User: The target is the Pcc1-like subunit of the KEOPS complex from Halobacteria: MKRARVETTHDHAATIAAALRPDNTPSMSTDVSDDVVRTTIERETAGGLQSTVDDYVVNLTVAETVARTAREHDNHE

The starting design is a 76-residue minibinder: EDLWIEFRFANDGDIPILYVVLRDSEGNEKKLYYSKDGIVIYNDELDEDDEELVISLVDMFFSRGIFDMVSFEDLN

In silico complex, binder last:
Amino acid sequence: MKRARVETTHDHAATIAAALRPDNTPSMSTDVSDDVVRTTIERETAGGLQSTVDDYVVNLTVAETVARTAREHDNHE
Amino acid sequence: EDLWIEFRFANDGDIPILYVVLRDSEGNEKKLYYSKDGIVIYNDELDEDDEELVISLVDMFFSRGIFDMVSFEDLN
């Protein structure tokens, strides 16, 4: 069993976690505490771990971009 | 073979790093630090298969630009 935990800190961690959870697979578990998003990923193989971590990171960057855009509109509009 | 890899984005003093901790099935703990630019600052010796996996994952973090998306907290 290969396991990775990715901890990232965000100004809007709760928003990020909420955006990630609908896309999480059974091999992923995401928690949030204060400003920290923690995702644990478990796969049977190194290749599977690499693929799932890559998908998670892509989803994380999308969620962060969307959250920043929404905050900009709220502050200016 | 059981393996645990933890990734944190943190400040080591004033320097933002990707902090990697690897724990193998025997309970050995190994540490690697990467700079914002993907340069190795510190690394414990890993076996070949573990090193290949860590390098692949770290390369992916940098290629996806995650350093620009996160805040950095002090290491505990």
């Amino acid at each position: 069993m290969k396991r990775a935990r990715v901890e990232t800190t965000h100004d809007h961690a709760a928003t990020i976690a909420a955006a990630l959870r609908p896309d999480n697979t059974p091999s992923m578990s995401t928690d949030v505490s204060d400003d920290v998003v923690r995702t644990t990923i478990e796969r049977e193989t190194a290749g599977g771990l690499q693929s799932t971590v890559d998908d998670y990171v892509v989803n994380l960057t999308v969620a962060e971009t969307v959250a920043r855009t929404a905050r900009e509109h709220d502050n200016h509009e | 073979e059981d393996l645990w890899i933890e990734f944190r984005f943190a400040n080591d003093g004033d320097i933002p790093i990707l902090y990697v901790v690897l724990r193998d099935s025997e309970g050995n703990e190994k540490k690697l630090y990467y700079s914002k630019d993907g340069i190795v600052i510190y690394n414990d010796e890993l076996d070949e298969d573990d090193e290949e996996l860590v390098i692949s994952l770290v390369d992916m973090f940098f290629s996806r630009g995650i350093f620009d998306m996160v805040s950095f907290e002090d290491l505990n």

Where do they meet?

Expert: The binder's first strand pairs with the target strand running from Met1 to Thr9. A binder helix lies against the target's helical face around Gln50, Val53, Asp54 and Val57, and the binder's tail reaches target Thr8 and Thr9. All structures and outcomes here are computer predictions, with nothing measured in a lab.

User: What do Trp4Asn, Ile5Pro and Arg8His do to the binder?

Expert: Predicted affinity decreases sharply. Trp4 covers target Arg3, Arg5 and Thr40, whereas Asn only grazes Arg3. Proline has no amide hydrogen, and position 5 loses its backbone bond to target Arg3. His8 replaces the salt bridge to target Glu7 with a hydrogen bond. Any of these could contribute, and the starting design stays.

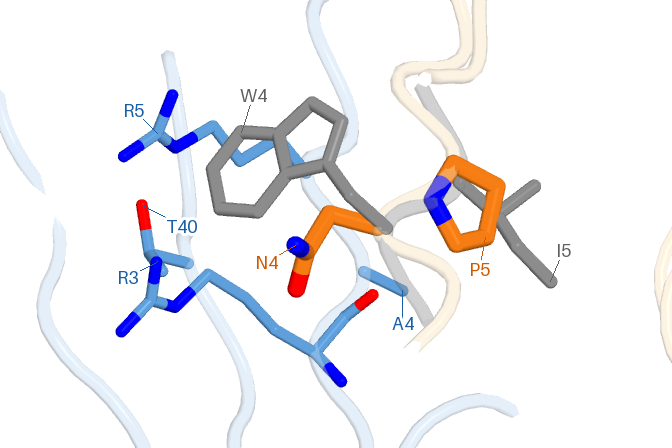
Ile5Pro and Trp4Asn near target Arg3, Arg5 and Thr40, with old side chains gray, new ones orange and target residues blue. In every panel, a dashed line is a polar contact in that particular model; the text counts only contacts that most of the models share.

User: How about Ile5Glu with Glu6Gln?

Expert: The pair ranks far worse. Originally, Ile5 pairs with the backbone of target Arg3 and Arg5, and Glu6 rests on Arg5. The variant cannot be placed reliably, so there are no new contacts to explain the drop.

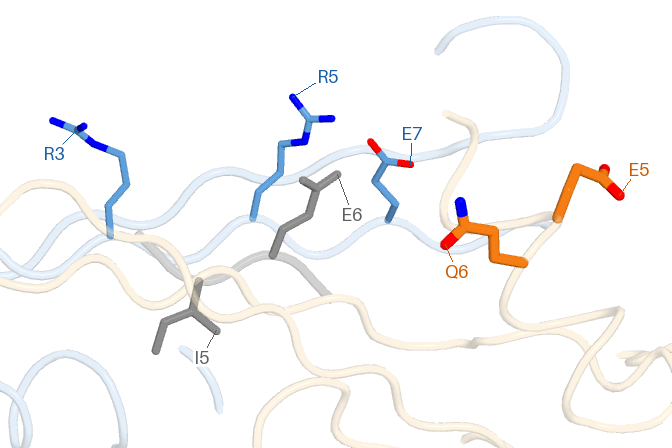
Ile5Glu and Glu6Gln laid onto the earlier pose, beside target Arg3, Arg5 and Glu7.

User: And Glu73Asp, in the tail?

Expert: The ranking holds about level. The shorter acid keeps little contact with target Thr9, while binder Ser71 gains a hydrogen bond to target Asp11. The change is not kept.

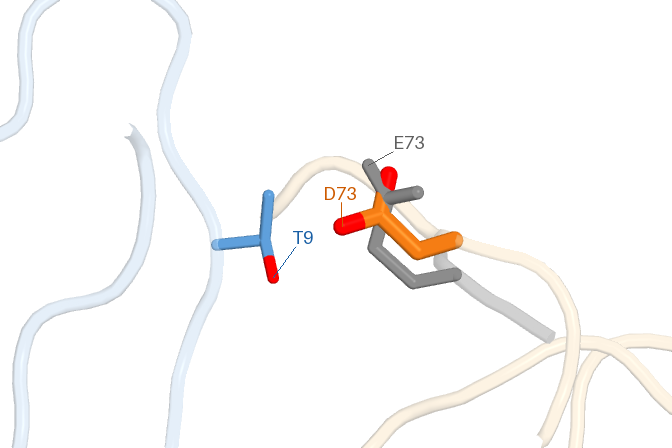
Glu73Asp beside target Thr9.

User: What happens with Ile66Val?

Expert: Predicted affinity increases, and this becomes the working design. Ile66, in the loop after the binder's helix, packs against target Leu60, while Val only brushes Thr8, Val57, Leu60 and Thr61. A smaller side chain may fit more comfortably, though the contacts offer no clear explanation.

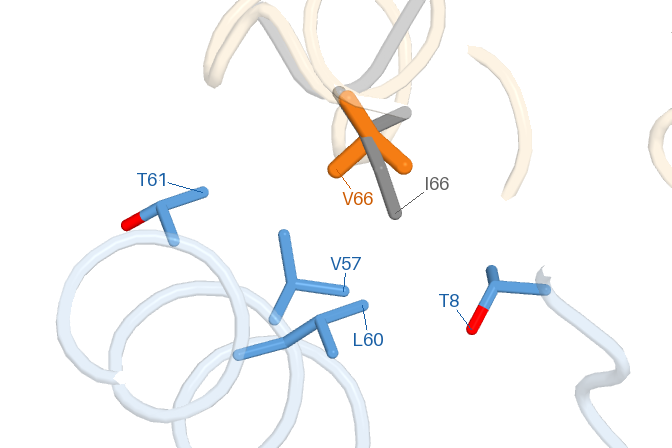
Ile66Val among target Thr8, Val57, Leu60 and Thr61.

User: What about Asp2Asn?

Expert: It makes little predicted difference and is left out. Asp2 hydrogen-bonds to the backbone of target Met1, which Asn hardly reaches, so that bond seems dispensable.

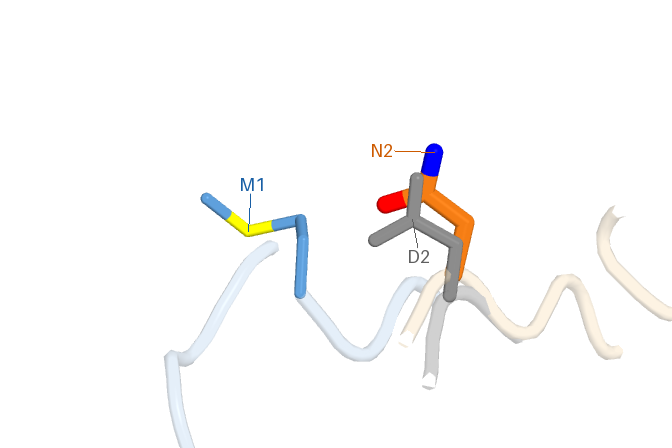
Asp2Asn next to target Met1.

User: How do Arg8His, Leu57Phe and Phe61Leu fare together?

Expert: They are expected to hurt, so they are dropped. His8 again gives up the salt bridge to target Glu7. On the binder's helix, Phe57 adds contact with target Leu49, but Leu61 loses the ring's packing on target Val6 and only skims Val57. The lost charge pair and thinner packing are both plausible causes.

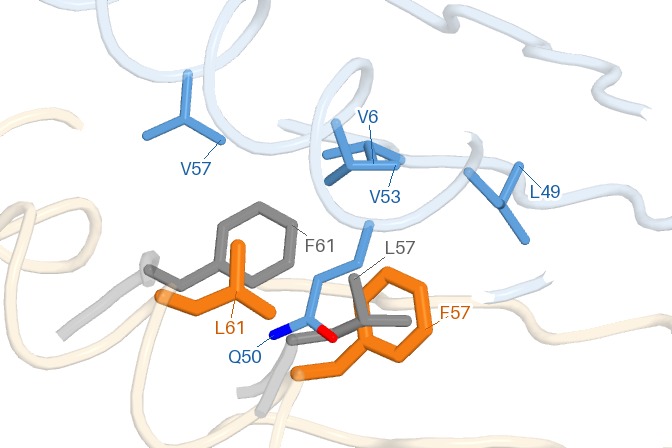
Leu57Phe and Phe61Leu facing target Val6, Leu49, Gln50, Val53 and Val57.

User: And Phe9Asn with Leu53Phe?

Expert: This step ranks much worse. Asn9 hydrogen-bonds to the backbone of target Glu7 and Thr9, but gives up Phe9's packing on Thr8. Phe53 keeps target Ala46 and loses Gln50. The new polar bonds apparently cannot make up for the lost packing.

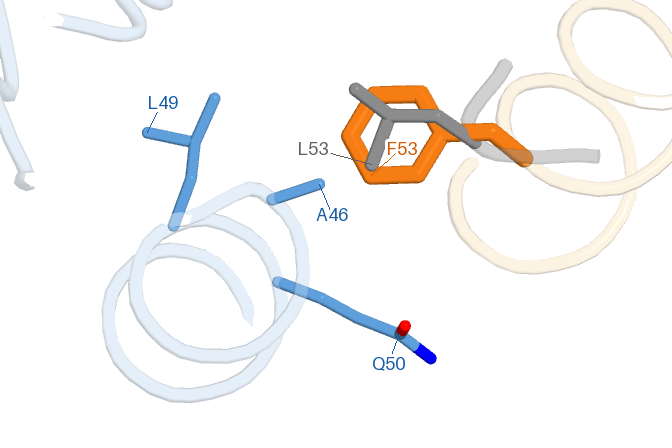
Leu53Phe near target Ala46, Leu49 and Gln50.

User: What comes of Glu6Leu and Ser71Asn?

Expert: They are expected to help, and both join the working design. Glu6 sits close to target Glu7, acid against acid. Leucine removes that likely repulsion and lies along both Arg5 and Glu7. Asn71 keeps the backbone pairing with target Thr9 and adds a hydrogen bond to Asp11. Either change could supply the gain.

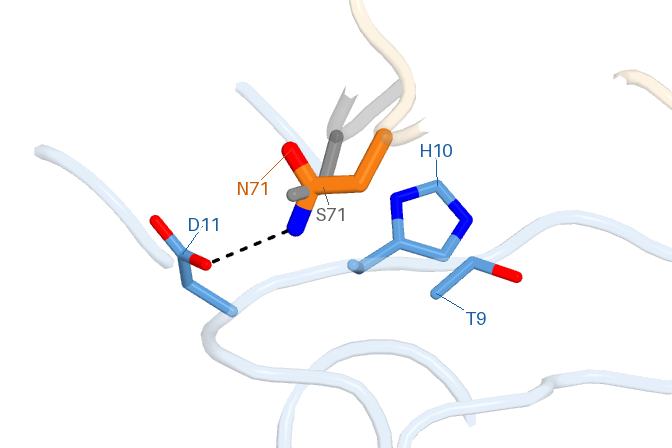
Ser71Asn beside target Thr9, His10 and Asp11.

User: What about Glu1Val, Ile5Gln and Val70Ser?

Expert: Predicted affinity decreases steeply, and no dependable binding arrangement emerges. In the working design, Glu1 and Ile5 pair with the target strand and Val70 rests on target Thr8. Making positions 5 and 70 polar may weaken hydrophobic packing, but no new contacts can confirm that.

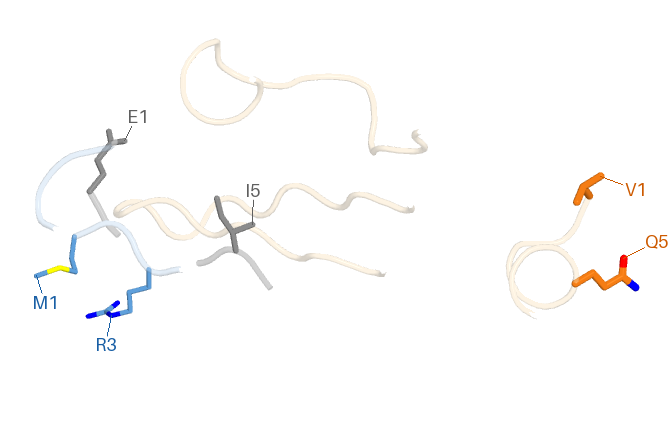
Ile5Gln and Glu1Val laid onto the earlier pose, near target Met1 and Arg3.

User: And Leu6Gln, Phe9Met and Leu57Val?

Expert: The ranking is far worse. Gln6 stays on target Arg5 and hydrogen-bonds to Glu7, and Met9 still packs on target Thr8. The clearest loss is at binder position 57, where valine falls short of target Gln50 and scarcely meets Val53. That may leave a gap, though this step does not isolate it.

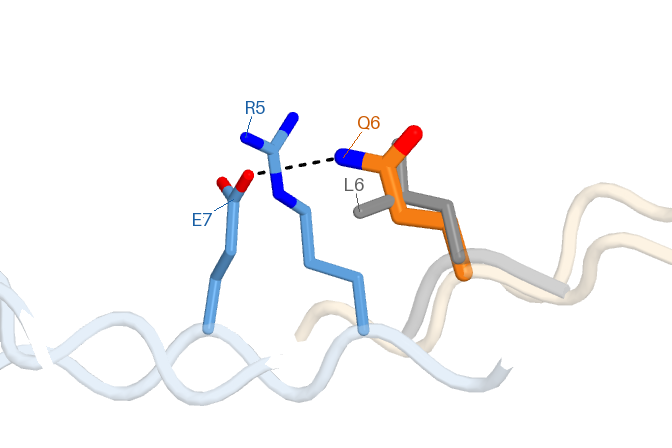
Leu6Gln across from target Arg5 and Glu7.

User: How do Leu3Tyr, Ile5Glu and Arg64Val do?

Expert: They are expected to hurt badly, and the variant's placement is too uncertain to read. In the working design, Leu3 and Ile5 pair with the target strand, while Arg64 forms a salt bridge with target Asp54 and lies over Val57 and Val58. Valine cannot supply that charge, but any of the changes could be responsible.

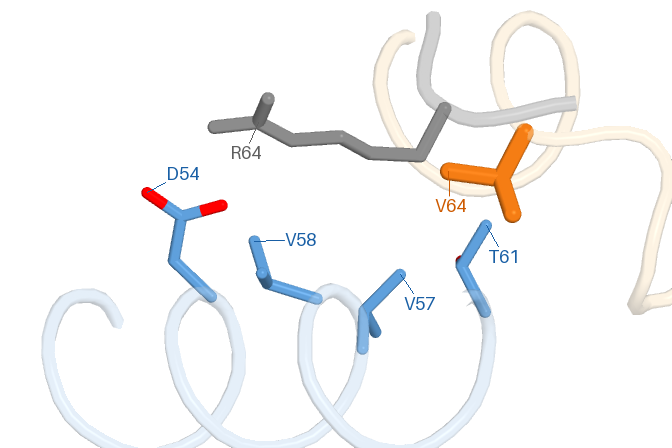
Arg64Val opposite target Asp54, Val57, Val58 and Thr61.

User: What about Leu3Val with Phe61Met?

Expert: Predicted affinity is essentially unchanged, and neither is kept. Val3 loses packing on target Lys2 but preserves the backbone bonds to Met1 and Arg3. Met61 reaches both target Val6 and Val57, as Phe does and Leu does not, so reach may matter more than a ring.

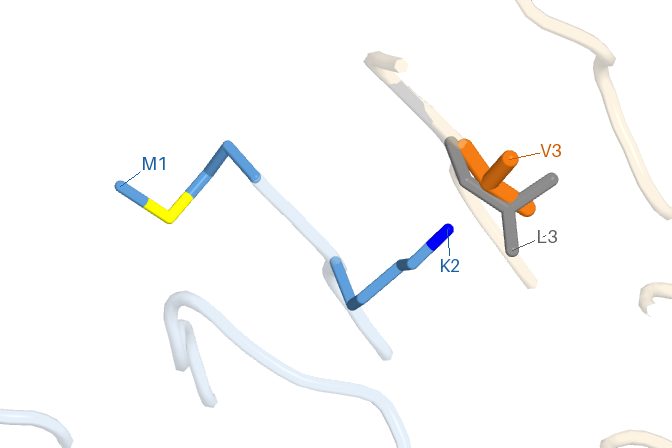
Leu3Val beside target Met1 and Lys2.

User: And Asn28Ile?

Expert: It ranks about the same and is set aside. The position lies on the binder's third strand, where neither residue makes lasting contact with the target.

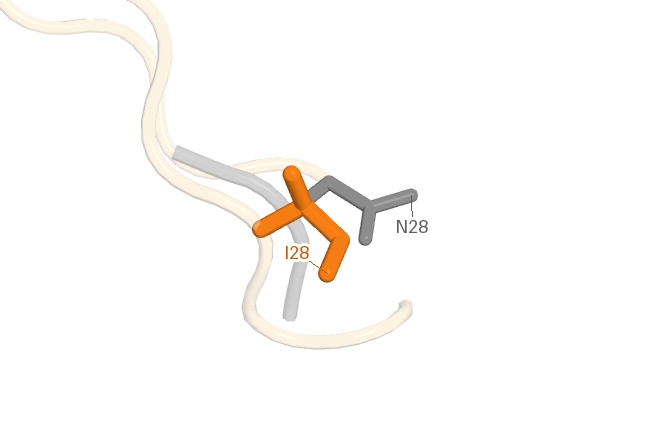
Asn28Ile, with no target residue close enough to draw.

User: What does Arg8Asn do?

Expert: Predicted affinity decreases, so Arg8 stays. Arginine lies along target Glu7 and forms a salt bridge with it, while the short, neutral Asn makes only glancing contact. This lone change suggests that length and positive charge matter here, consistent with both His8 variants.

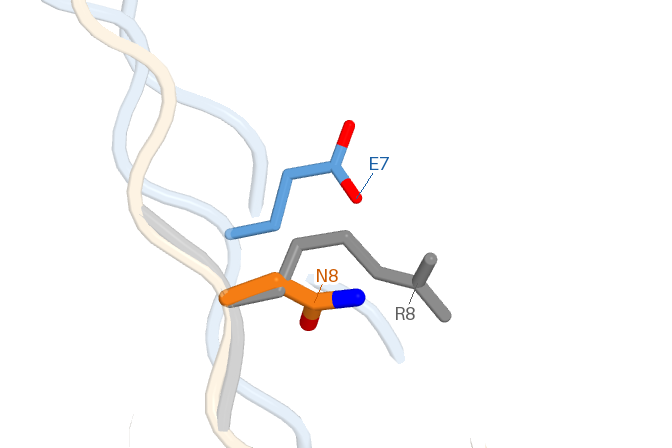
Arg8Asn opposite target Glu7.

User: How about Glu1Ser, Met60Ile and Glu73Pro?

Expert: The combination ranks better and becomes the working design. Position 1 trades a backbone bond with target Met1 for hydrogen bonds to Lys2. Ile60 keeps target Asp54 and shifts from Gln50 to Val57, a natural hydrophobic partner. Pro73 rests on target Thr9 as Glu does. No one change can be credited.

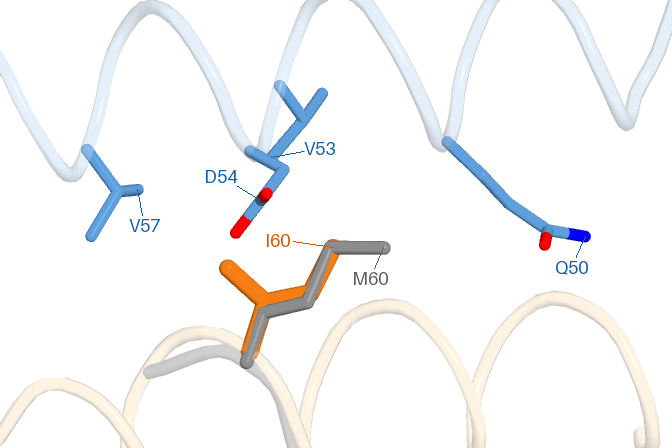
Met60Ile facing target Gln50, Val53, Asp54 and Val57.

User: And Leu6Glu, Phe7Asp and Leu57Met?

Expert: A large decrease in affinity is predicted, and they are discarded. Glu6 forms a salt bridge with target Arg5 but again sits near Glu7. Asp7 keeps its backbone bonds yet loses Phe7's packing on target Val6, probably putting a charge in hydrophobic surroundings. Met57 exchanges target Gln50 for Leu49.

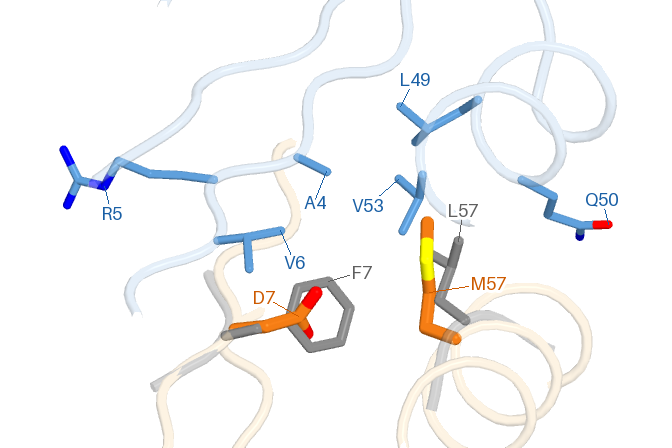
Phe7Asp and Leu57Met near target Arg5, Val6, Leu49, Gln50 and Val53.

User: Which design is best overall?

Expert: The one carrying Glu1Ser, Glu6Leu, Met60Ile, Ile66Val, Ser71Asn and Glu73Pro ranks far better than the start, with a confidently predicted interface: SDLWILFRFANDGDIPILYVVLRDSEGNEKKLYYSKDGIVIYNDELDEDDEELVISLVDIFFSRGVFDMVNFPDLN

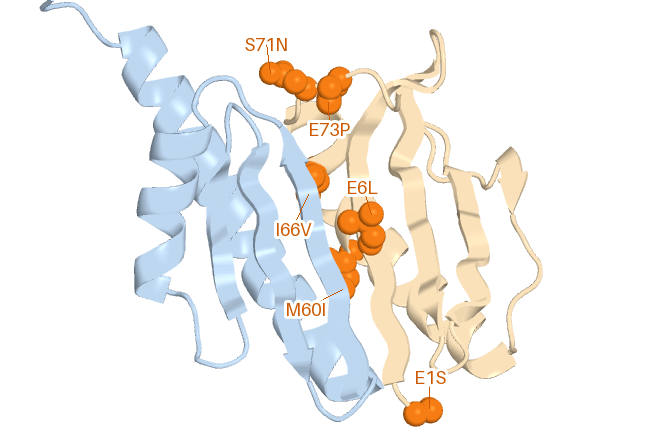
The final complex, target pale blue and binder pale orange, with side chains that differ from the start as orange spheres.

User: What does this target want from a binder?

Expert: The predictions favor an unbroken edge strand, with Trp4 over target Arg3, an uncharged Leu6 across Arg5 and Glu7, and a long, positive Arg8 at Glu7. They also favor hydrophobic Ile5, Phe7 and Phe9, the phenylalanines meeting target Val6 and Thr8.

On the binder's helix, the favored pattern is Leu53, Leu57, Ile60 and Phe or Met at 61 covering the target's helical face, with Arg64 paired to target Asp54. Beyond it, the best design has a small Val66, Val70 on target Thr8, and Asn71 bonding to target Thr9 and Asp11.

The predictions argue against proline or polar residues at binder position 5, an acid at 6 or 7, and shorter side chains at 8, 57 or 61. Of these preferences, only Val66 and Arg8 are tested singly; the rest are inferred from contacts and combined changes.